Swapping residues in a nanobody against an Ignatzschineria transporter

The target was a transporter from Ignatzschineria, possibly a single domain of it: MQKVSARNQLVGKVSAIFEGSVNNEVIVTLDNGDELVTVITKQSCSTLDIAIGTKVMAIIKAPWVVLASPDCQWQFSARNQFEGTITSVMEGAVNSTIHFTTSKGLTLCAVVTNESVEGMGLEKGKDILGLVKASSIILATEKH

The starting nanobody, numbered sequentially along its chain: EVQLVESGGGLVQAGGSLRLSCVASGIIDSDSVLAWYRQPPGNERDWVATIVEDVPIYADSVKGRFTVSRDNAKNTLYLQMNSLEPEDTATYYCWDQDRSIWGQGTLVTVSS

Computed backbone of the complex, before any changes:
């Protein structure tokens, strides 16, 4: 039984921590080998006992995955930029659910408006760039 | 609780074919994200293929030679490997992304 409502629940281990004044940058190497950059408060790092080697689950809501065309003229400040290929487009009433798979085999889920699907020509087989802000990622550790 | 068990590995000559199976002890759905990875001796685990809602996608190194498929009635993921090359030598693992579980691996050795 699933216990978290977000569409992206990605398990990995902490591989680096860069300490800041208020927040830490926590690098997670996911189980498949992709890397994820997160930014969480120093208090949360302490509360969760986050250290190098800690097993974590990274939680990303599907609407917070922004899709961009790989040949877009803009550069993005989002620290996580996943190049991938769309593997499915599931149309809903107003929004569509998009799955895309990275070159290391990670599958991510995005939710975009049906207008965006039409306007960007989103379809199976299209290359895509998935953008995720480091500060939008929730990290979780196992309870004990 | 759910386990994945790979089978079908073995020794094969270059140019040959092999079919790998991955049987899940629990139910896999049509919207499960299932994948094959391989780990060559002394190297890191590399992605081979993923299947989402019966739509396959492949790493460039195996396109045209390998076919991933699944049989949900049997809770089984397959990898058909054709035109095998010595560079395909590796332990092959299946991965259920949604459950975050790996199989134990099955060794494929391709001799020249």
């Amino acid at each position: 039984m699933q216990k978290v409502s977000a569409r992206n629940q990605l398990v990995g281990k902490v591989s680096a921590i860069f300490e800041g004044s208020v927040n830490n940058e926590v690098i997670v190497t996911l189980d498949n080998g992709d890397e994820l950059v997160t930014v969480i408060t120093k208090q949360s790092c302490s509360t969760l006992d986050i250290a190098i080697g800690t097993k974590v689950m990274a939680i990303i809501k599907a609407p917070w995955v922004v899709l961009a065309s790989p040949d877009c003229q803009w550069q993005f400040s989002a620290r996580n930029q996943f190049e991938g290929t769309i593997t499915s487009v599931m149309e809903g009433a107003v929004n569509s659910t998009i799955h895309f798979t990275t070159s290391k085999g990670l599958t991510l889920c995005a939710v975009v408006t049906n207008e965006s699907v039409e306007g960007m020509g989103l379809e199976k087989g299209k290359d895509i760039l998935g953008l995720v802000k480091a500060s939008s990622i929730i990290l979780a550790t196992e309870k004990h | 609780e759910v386990q994945l068990v790979e089978s079908g590995g073995g020794l094969v000559q270059a140019g040959g074919s092999l079919r790998l199976s991955c049987v899940a002890s629990g139910i896999i759905d049509s919207d499960s994200v299932l994948a094959w990875y391989r780990q060559p001796p002394g190297n890191e685990r590399d992605w081979v293929a993923t299947i989402v809602e019966d739509v396959p996608i492949y790493a460039d190194s195996v396109k045209g030679r390998f076919t991933v498929s699944r049989d949900n009635a049997k809770n089984t993921l397959y990898l058909q490997m054709n035109s095998l090359e010595p560079e395909d030598t590796a332990t092959y693992y299946c991965w259920d992304q949604d459950r975050s579980i790996w199989g134990q691996g099955t060794l494929v050795t391709v001799s020249s």

All structures and outcomes here were computed, and none was tested by experiment.

1. For V52I, the prediction was that binding went up. In the starting design, the first parent, V52 of CDR2 only grazed the target's T87 and T107, whereas I52 packed against the target's H99. Isoleucine keeps valine's branched, nonpolar character and adds a carbon, which probably gave it the reach to settle against that ring. This mutant became the parent.

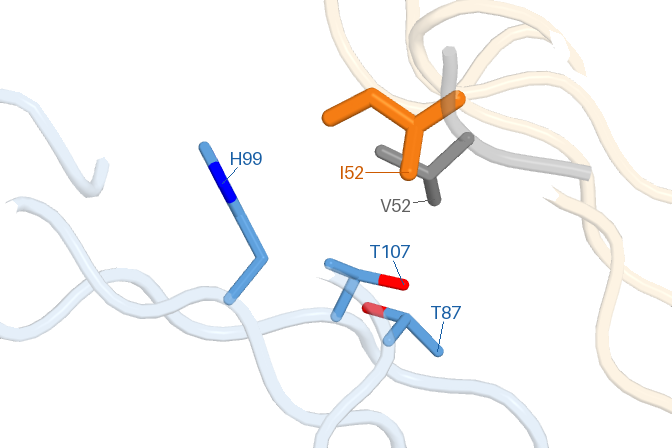
V52I near the target's T87, H99 and T107, with the old side chain in gray, the new one in orange and target residues in blue. Here and below, any dashes link polar atoms that lie close in one sampled model; only those that persist from model to model count as bonds in the text.

2. Taken together, V33D, T50I and W95Y appeared to disfavor binding strongly in the model. In the parent, V33 of CDR1 rested on the target's T107, T50 of CDR2 skimmed its T101, G105 and T107, and W95 of CDR3 lay against its D31 and N32. The mutant could not be placed reliably, so its contacts were unknown. Adding a charge at a packing position or shrinking the tryptophan could each have hurt, but this mutant could not separate the swaps. The parent stayed.

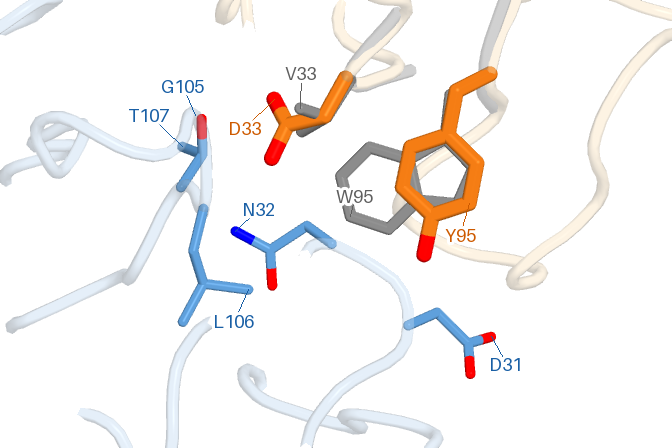
W95Y and V33D, laid onto the parent's pose, with the target's D31, N32, G105, L106 and T107.

3. In the W95Y mutant, predicted recognition of the target was far poorer than in the parent. Where tryptophan had covered the target's D31 and N32, tyrosine made only glancing contact with D31. The binder's W102 began packing on that aspartate, but its S100 lost a hydrogen bond to it, and its Y37 stopped packing on the target's K104. The broad indole ring seemed to support this whole loop-facing patch. Since this swap was so costly alone, it may account for the previous result. It was dropped.

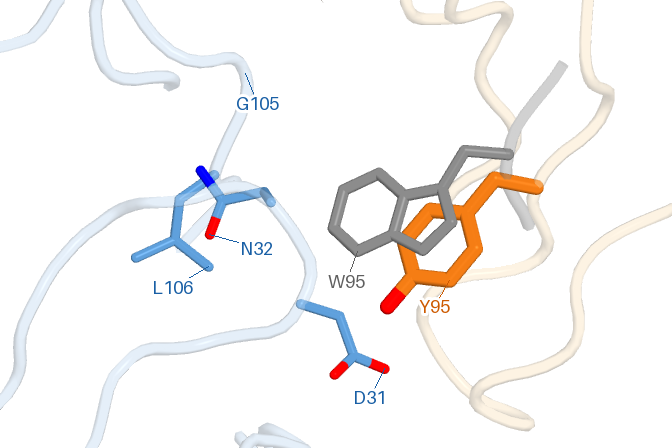
W95Y beside the target's D31, N32, G105 and L106.

4. For T50R, I52V and I57L together, the computed effect on binding was strongly unfavorable. No dependable pose emerged. These CDR2 swaps undid the earlier gain at position 52, reshaped a side chain that had packed on the target's T85, T87 and T101, and put a long, charged arginine where threonine had lightly brushed the target. Crowding by the arginine was plausible, though no mutant tested it alone. None of the swaps was kept.

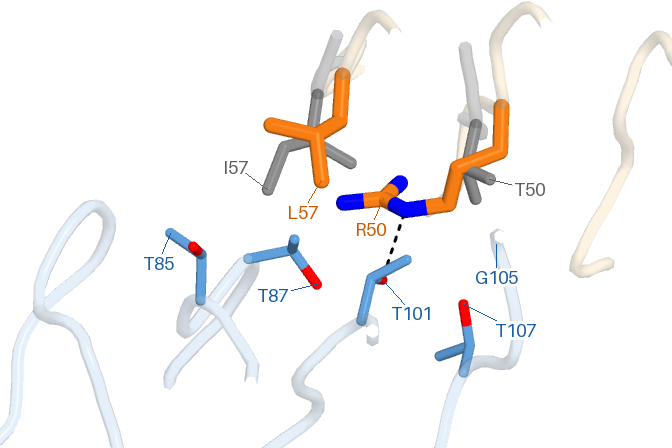
I57L and T50R with the target's T85, T87, T101, G105 and T107.

5. With S100R, predicted binding went sharply down. In CDR3, S100 had packed on the target's V11 and hydrogen-bonded to its D31. Arginine kept the V11 contact, but its hydrogen bond went to the target's Q9, and it formed no salt bridge with D31. It was probably too long to engage the aspartate from this position, despite their opposite charges. The parent was retained.

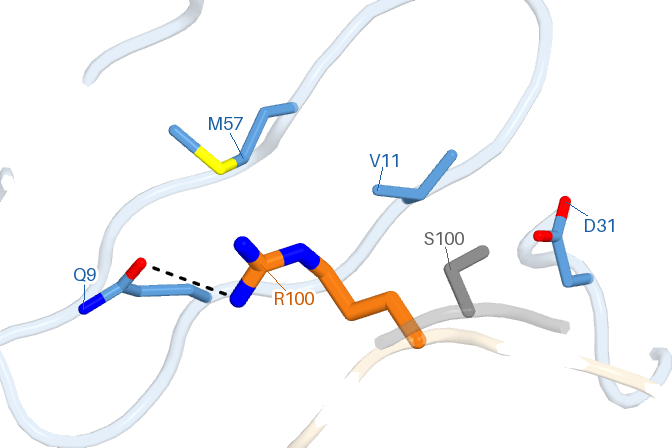
S100R among the target's Q9, V11, D31 and M57.

6. On its own, P56F appeared to disfavor binding heavily in the prediction. P56 in CDR2 had only brushed the target's K124, and phenylalanine found no lasting contact at all. The binder's neighboring I57 also lost its packing on the target's T85. The bulky ring may have nudged this stretch of CDR2 out of place while offering nothing in return. The swap was discarded.

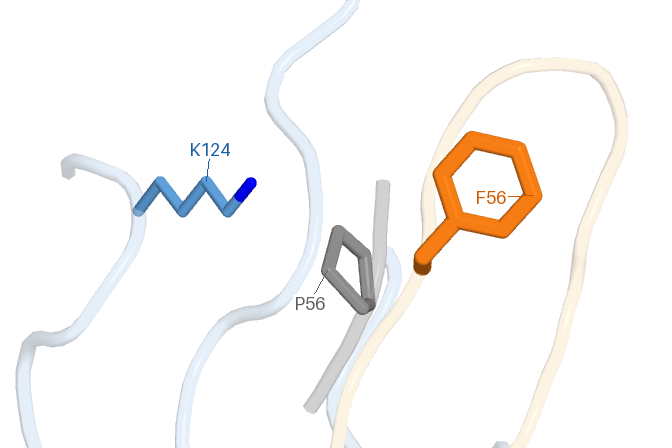
P56F near the target's K124.

7. In the V55D mutant, modelled recognition of the target improved over the parent. V55 in CDR2 had simply rested against the target's K124. Aspartate formed a salt bridge with that lysine and packed on the target's T87 and S88, while the backbone of the binder's P56 gained a hydrogen bond to K124. A short, negative side chain seemed well matched to a positive charge with hydroxyl-bearing residues nearby. This mutant became the parent.

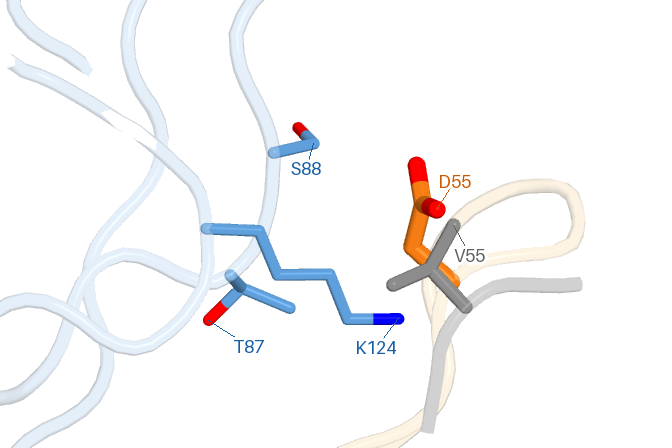
V55D with the target's T87, S88 and K124.

8. The computed effect of S32A on binding was essentially null. Neither serine nor alanine held a steady target contact at this CDR1 position, so the hydroxyl probably had little to contribute. The binder's Q97 stopped packing on the target's T107, without evident cost. The parent stayed.

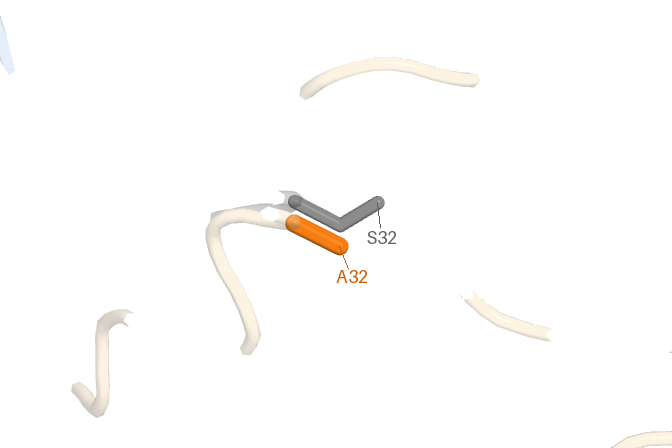
S32A, with no target residue close enough to be drawn.

9. For V33I, E53Q and I57V together, predicted binding was about flat. Each new side chain kept its predecessor's partners on the target: I33 packed on T107, Q53 in CDR2 on M90, and V57 on T85, T87 and T101. The binder's D55 added packing on the target's K124. These conservative swaps seemed to preserve the fit, although small gains and losses could have cancelled. The mutant was not adopted.

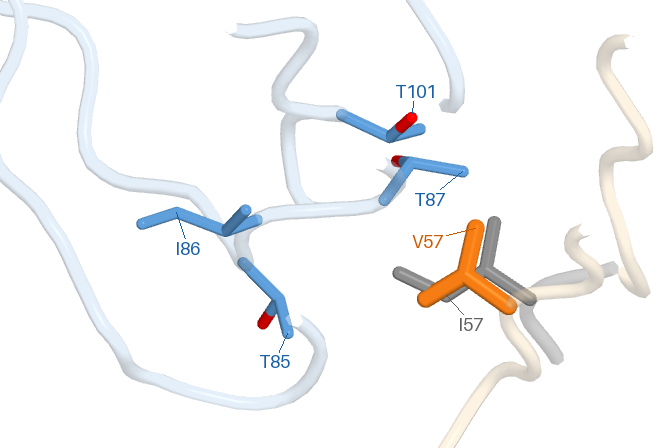
I57V against the target's T85, I86, T87 and T101.

10. Taken together, V33I, E53F and S100T appeared to favor binding in the model. I33 still rested on the target's T107. F53 kept the contact with the target's M90, offering an aromatic face that generally suits methionine better than a charged glutamate does. T100 packed on the target's V11 and D31 without serine's hydrogen bond, while the binder's W95 and W102 each gained a hydrogen bond to D31. No single swap could be credited, and all three passed into the new parent.

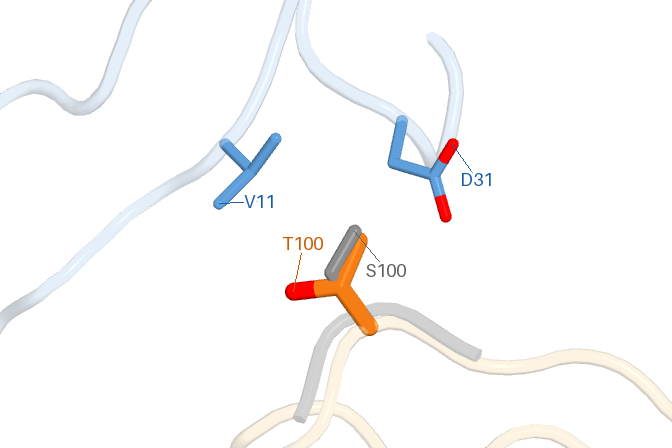
S100T beside the target's V11 and D31.

11. In the P56I mutant, predicted recognition roughly equalled the parent's. Proline had been making only slight contact with the target's K124, whereas the backbone of I56 hydrogen-bonded to it. However, the binder's D55 lost its packing on the target's T87, and its I57 lost the target's T101. The gain and losses may have offset each other, and the parent was kept.

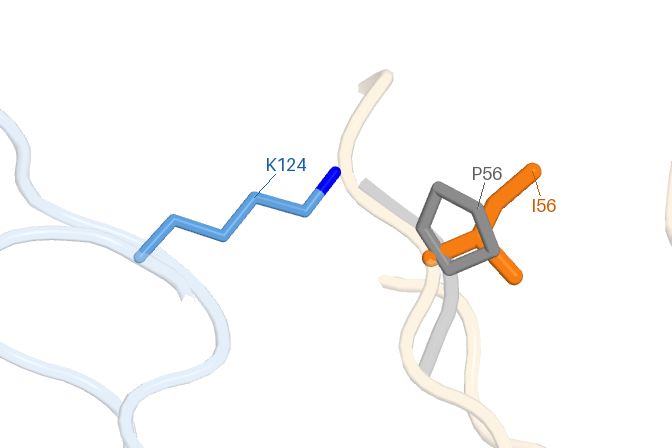
P56I near the target's K124.

12. For I33Q, F53N and T100I together, the computed effect on binding was strongly unfavorable. Q33 still packed on the target's T107, and I100 on its V11 and D31. N53, though, only skimmed the target's S88, M90 and H99, and the binder's Y37 lost a hydrogen bond to the backbone of the target's G105. Weaker packing on M90 was a plausible cause, but the other swaps could have contributed. All were dropped.

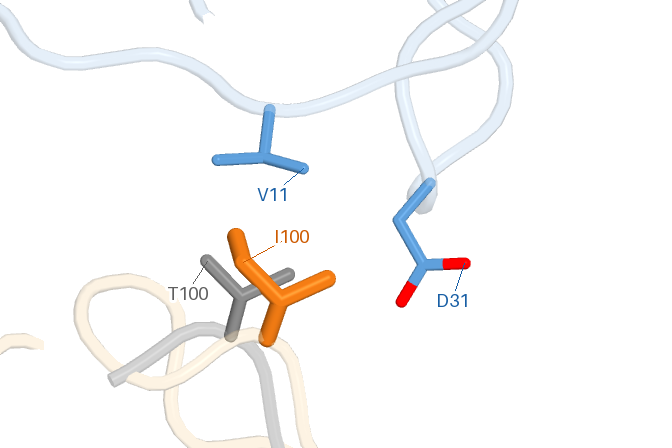
T100I beside the target's V11 and D31.

13. With P56V, predicted binding stayed about level. Like isoleucine, valine replaced proline's slight contact with a backbone hydrogen bond to the target's K124, and the binder's D55 again stopped packing on the target's T87. Proline thus seemed dispensable, which pointed to ring bulk as phenylalanine's problem, although that swap was made in an earlier parent. P56 stayed.

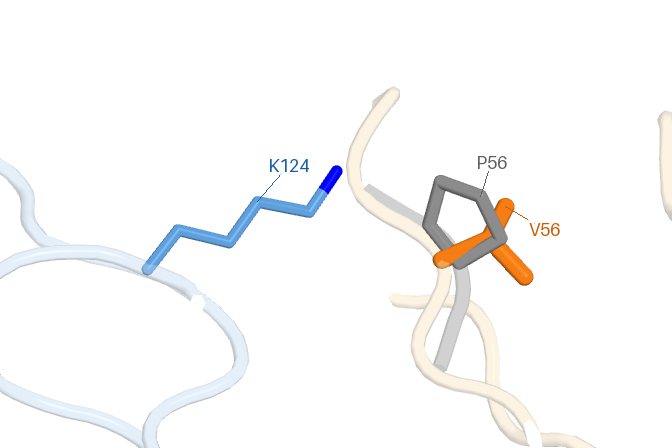
P56V near the target's K124.

14. Taken alone, I57Q appeared roughly binding-neutral in the prediction. Glutamine kept isoleucine's packing on the target's T85 and T87, gave up its T101, and hydrogen-bonded to the backbone of its I86. Threonines present both methyl and hydroxyl groups, which may explain why this strand surface accepted a polar partner as readily as a nonpolar one. The parent was unchanged.

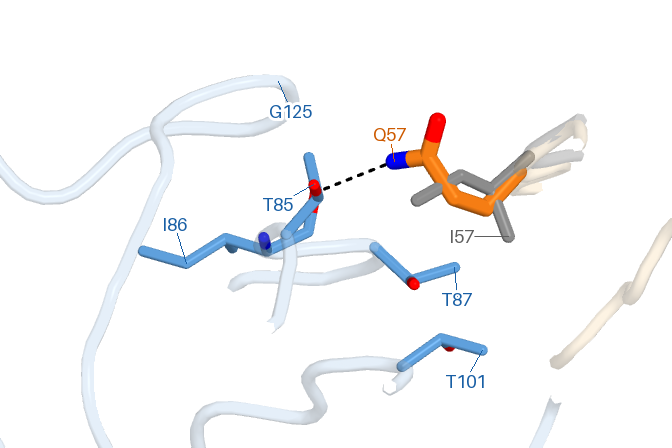
I57Q with the target's T85, I86, T87, T101 and G125.

15. In the F53Y mutant, modelled recognition was about the same as in the parent. Both rings packed on the target's M90, and the added hydroxyl found no hydrogen-bonding partner on the target. The shared ring probably did the work, and F53 was retained.

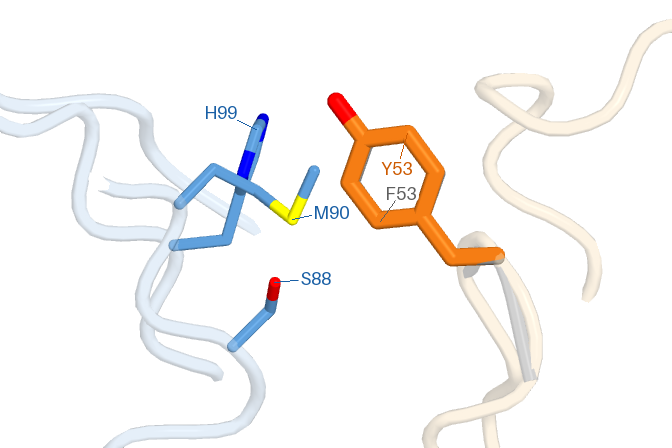
F53Y near the target's S88, M90 and H99.

16. The computed effect of D55T on binding was unfavorable. Threonine still packed on the target's T87 and K124, but lost the salt bridge to K124 and the contact with its S88. Both uncharged residues seen here, valine and threonine, fared worse than aspartate, suggesting that the charge pairing mattered. D55 stayed.

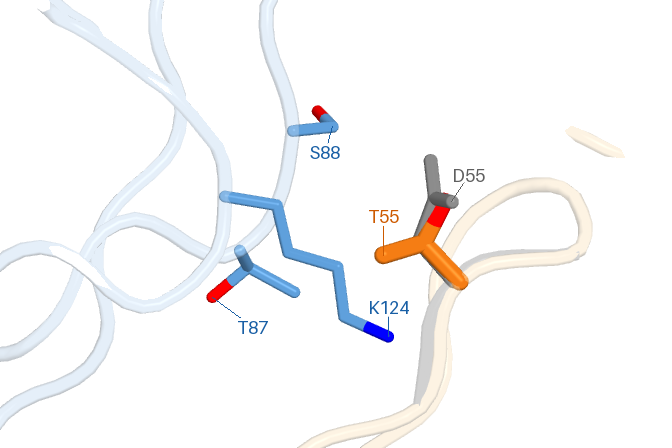
D55T with the target's T87, S88 and K124.

The best design was mutant 10, carrying V33I, V52I, E53F, V55D and S100T. It had a confidently modelled interface and was predicted to bind far better than the starting nanobody.

Its sequence: EVQLVESGGGLVQAGGSLRLSCVASGIIDSDSILAWYRQPPGNERDWVATIIFDDPIYADSVKGRFTVSRDNAKNTLYLQMNSLEPEDTATYYCWDQDRTIWGQGTLVTVSS

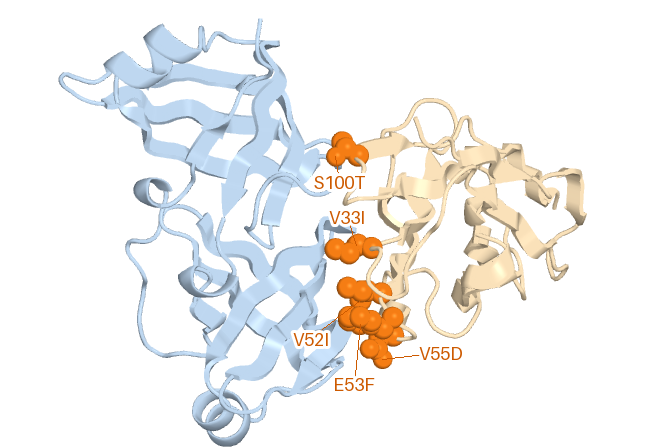
The final complex, with the target in pale blue, the binder in pale orange and the side chains that differ from the start as orange spheres.

Against this target, the predictions favored a CDR2 fitted to the strand surface and the nearby lysine. The clearest preferences were aspartate at binder position 55, paired with the target's K124, and isoleucine at 52, reaching its H99. Phenylalanine or tyrosine at 53 suited the target's M90, though the ring's benefit was never isolated. Position 57 accepted isoleucine or glutamine over the target's threonines, and valine or isoleucine at 33 suited its T107.

Around the target's D31 and N32, the predictions favored tryptophan at binder position 95, supported by W102, with a small serine or threonine at 100 beside the target's V11. The binder's Y37 and W47 held the target's loop around K104 and G105, and its Q97 bonded to the backbone of the target's T107, but these three were never varied. The predictions argued against tyrosine at 95, arginine at 100, phenylalanine at 56 and removing the charge at 55. Charged residues at 33 or 50 and asparagine at 53 were only suspects, since each appeared alongside other swaps.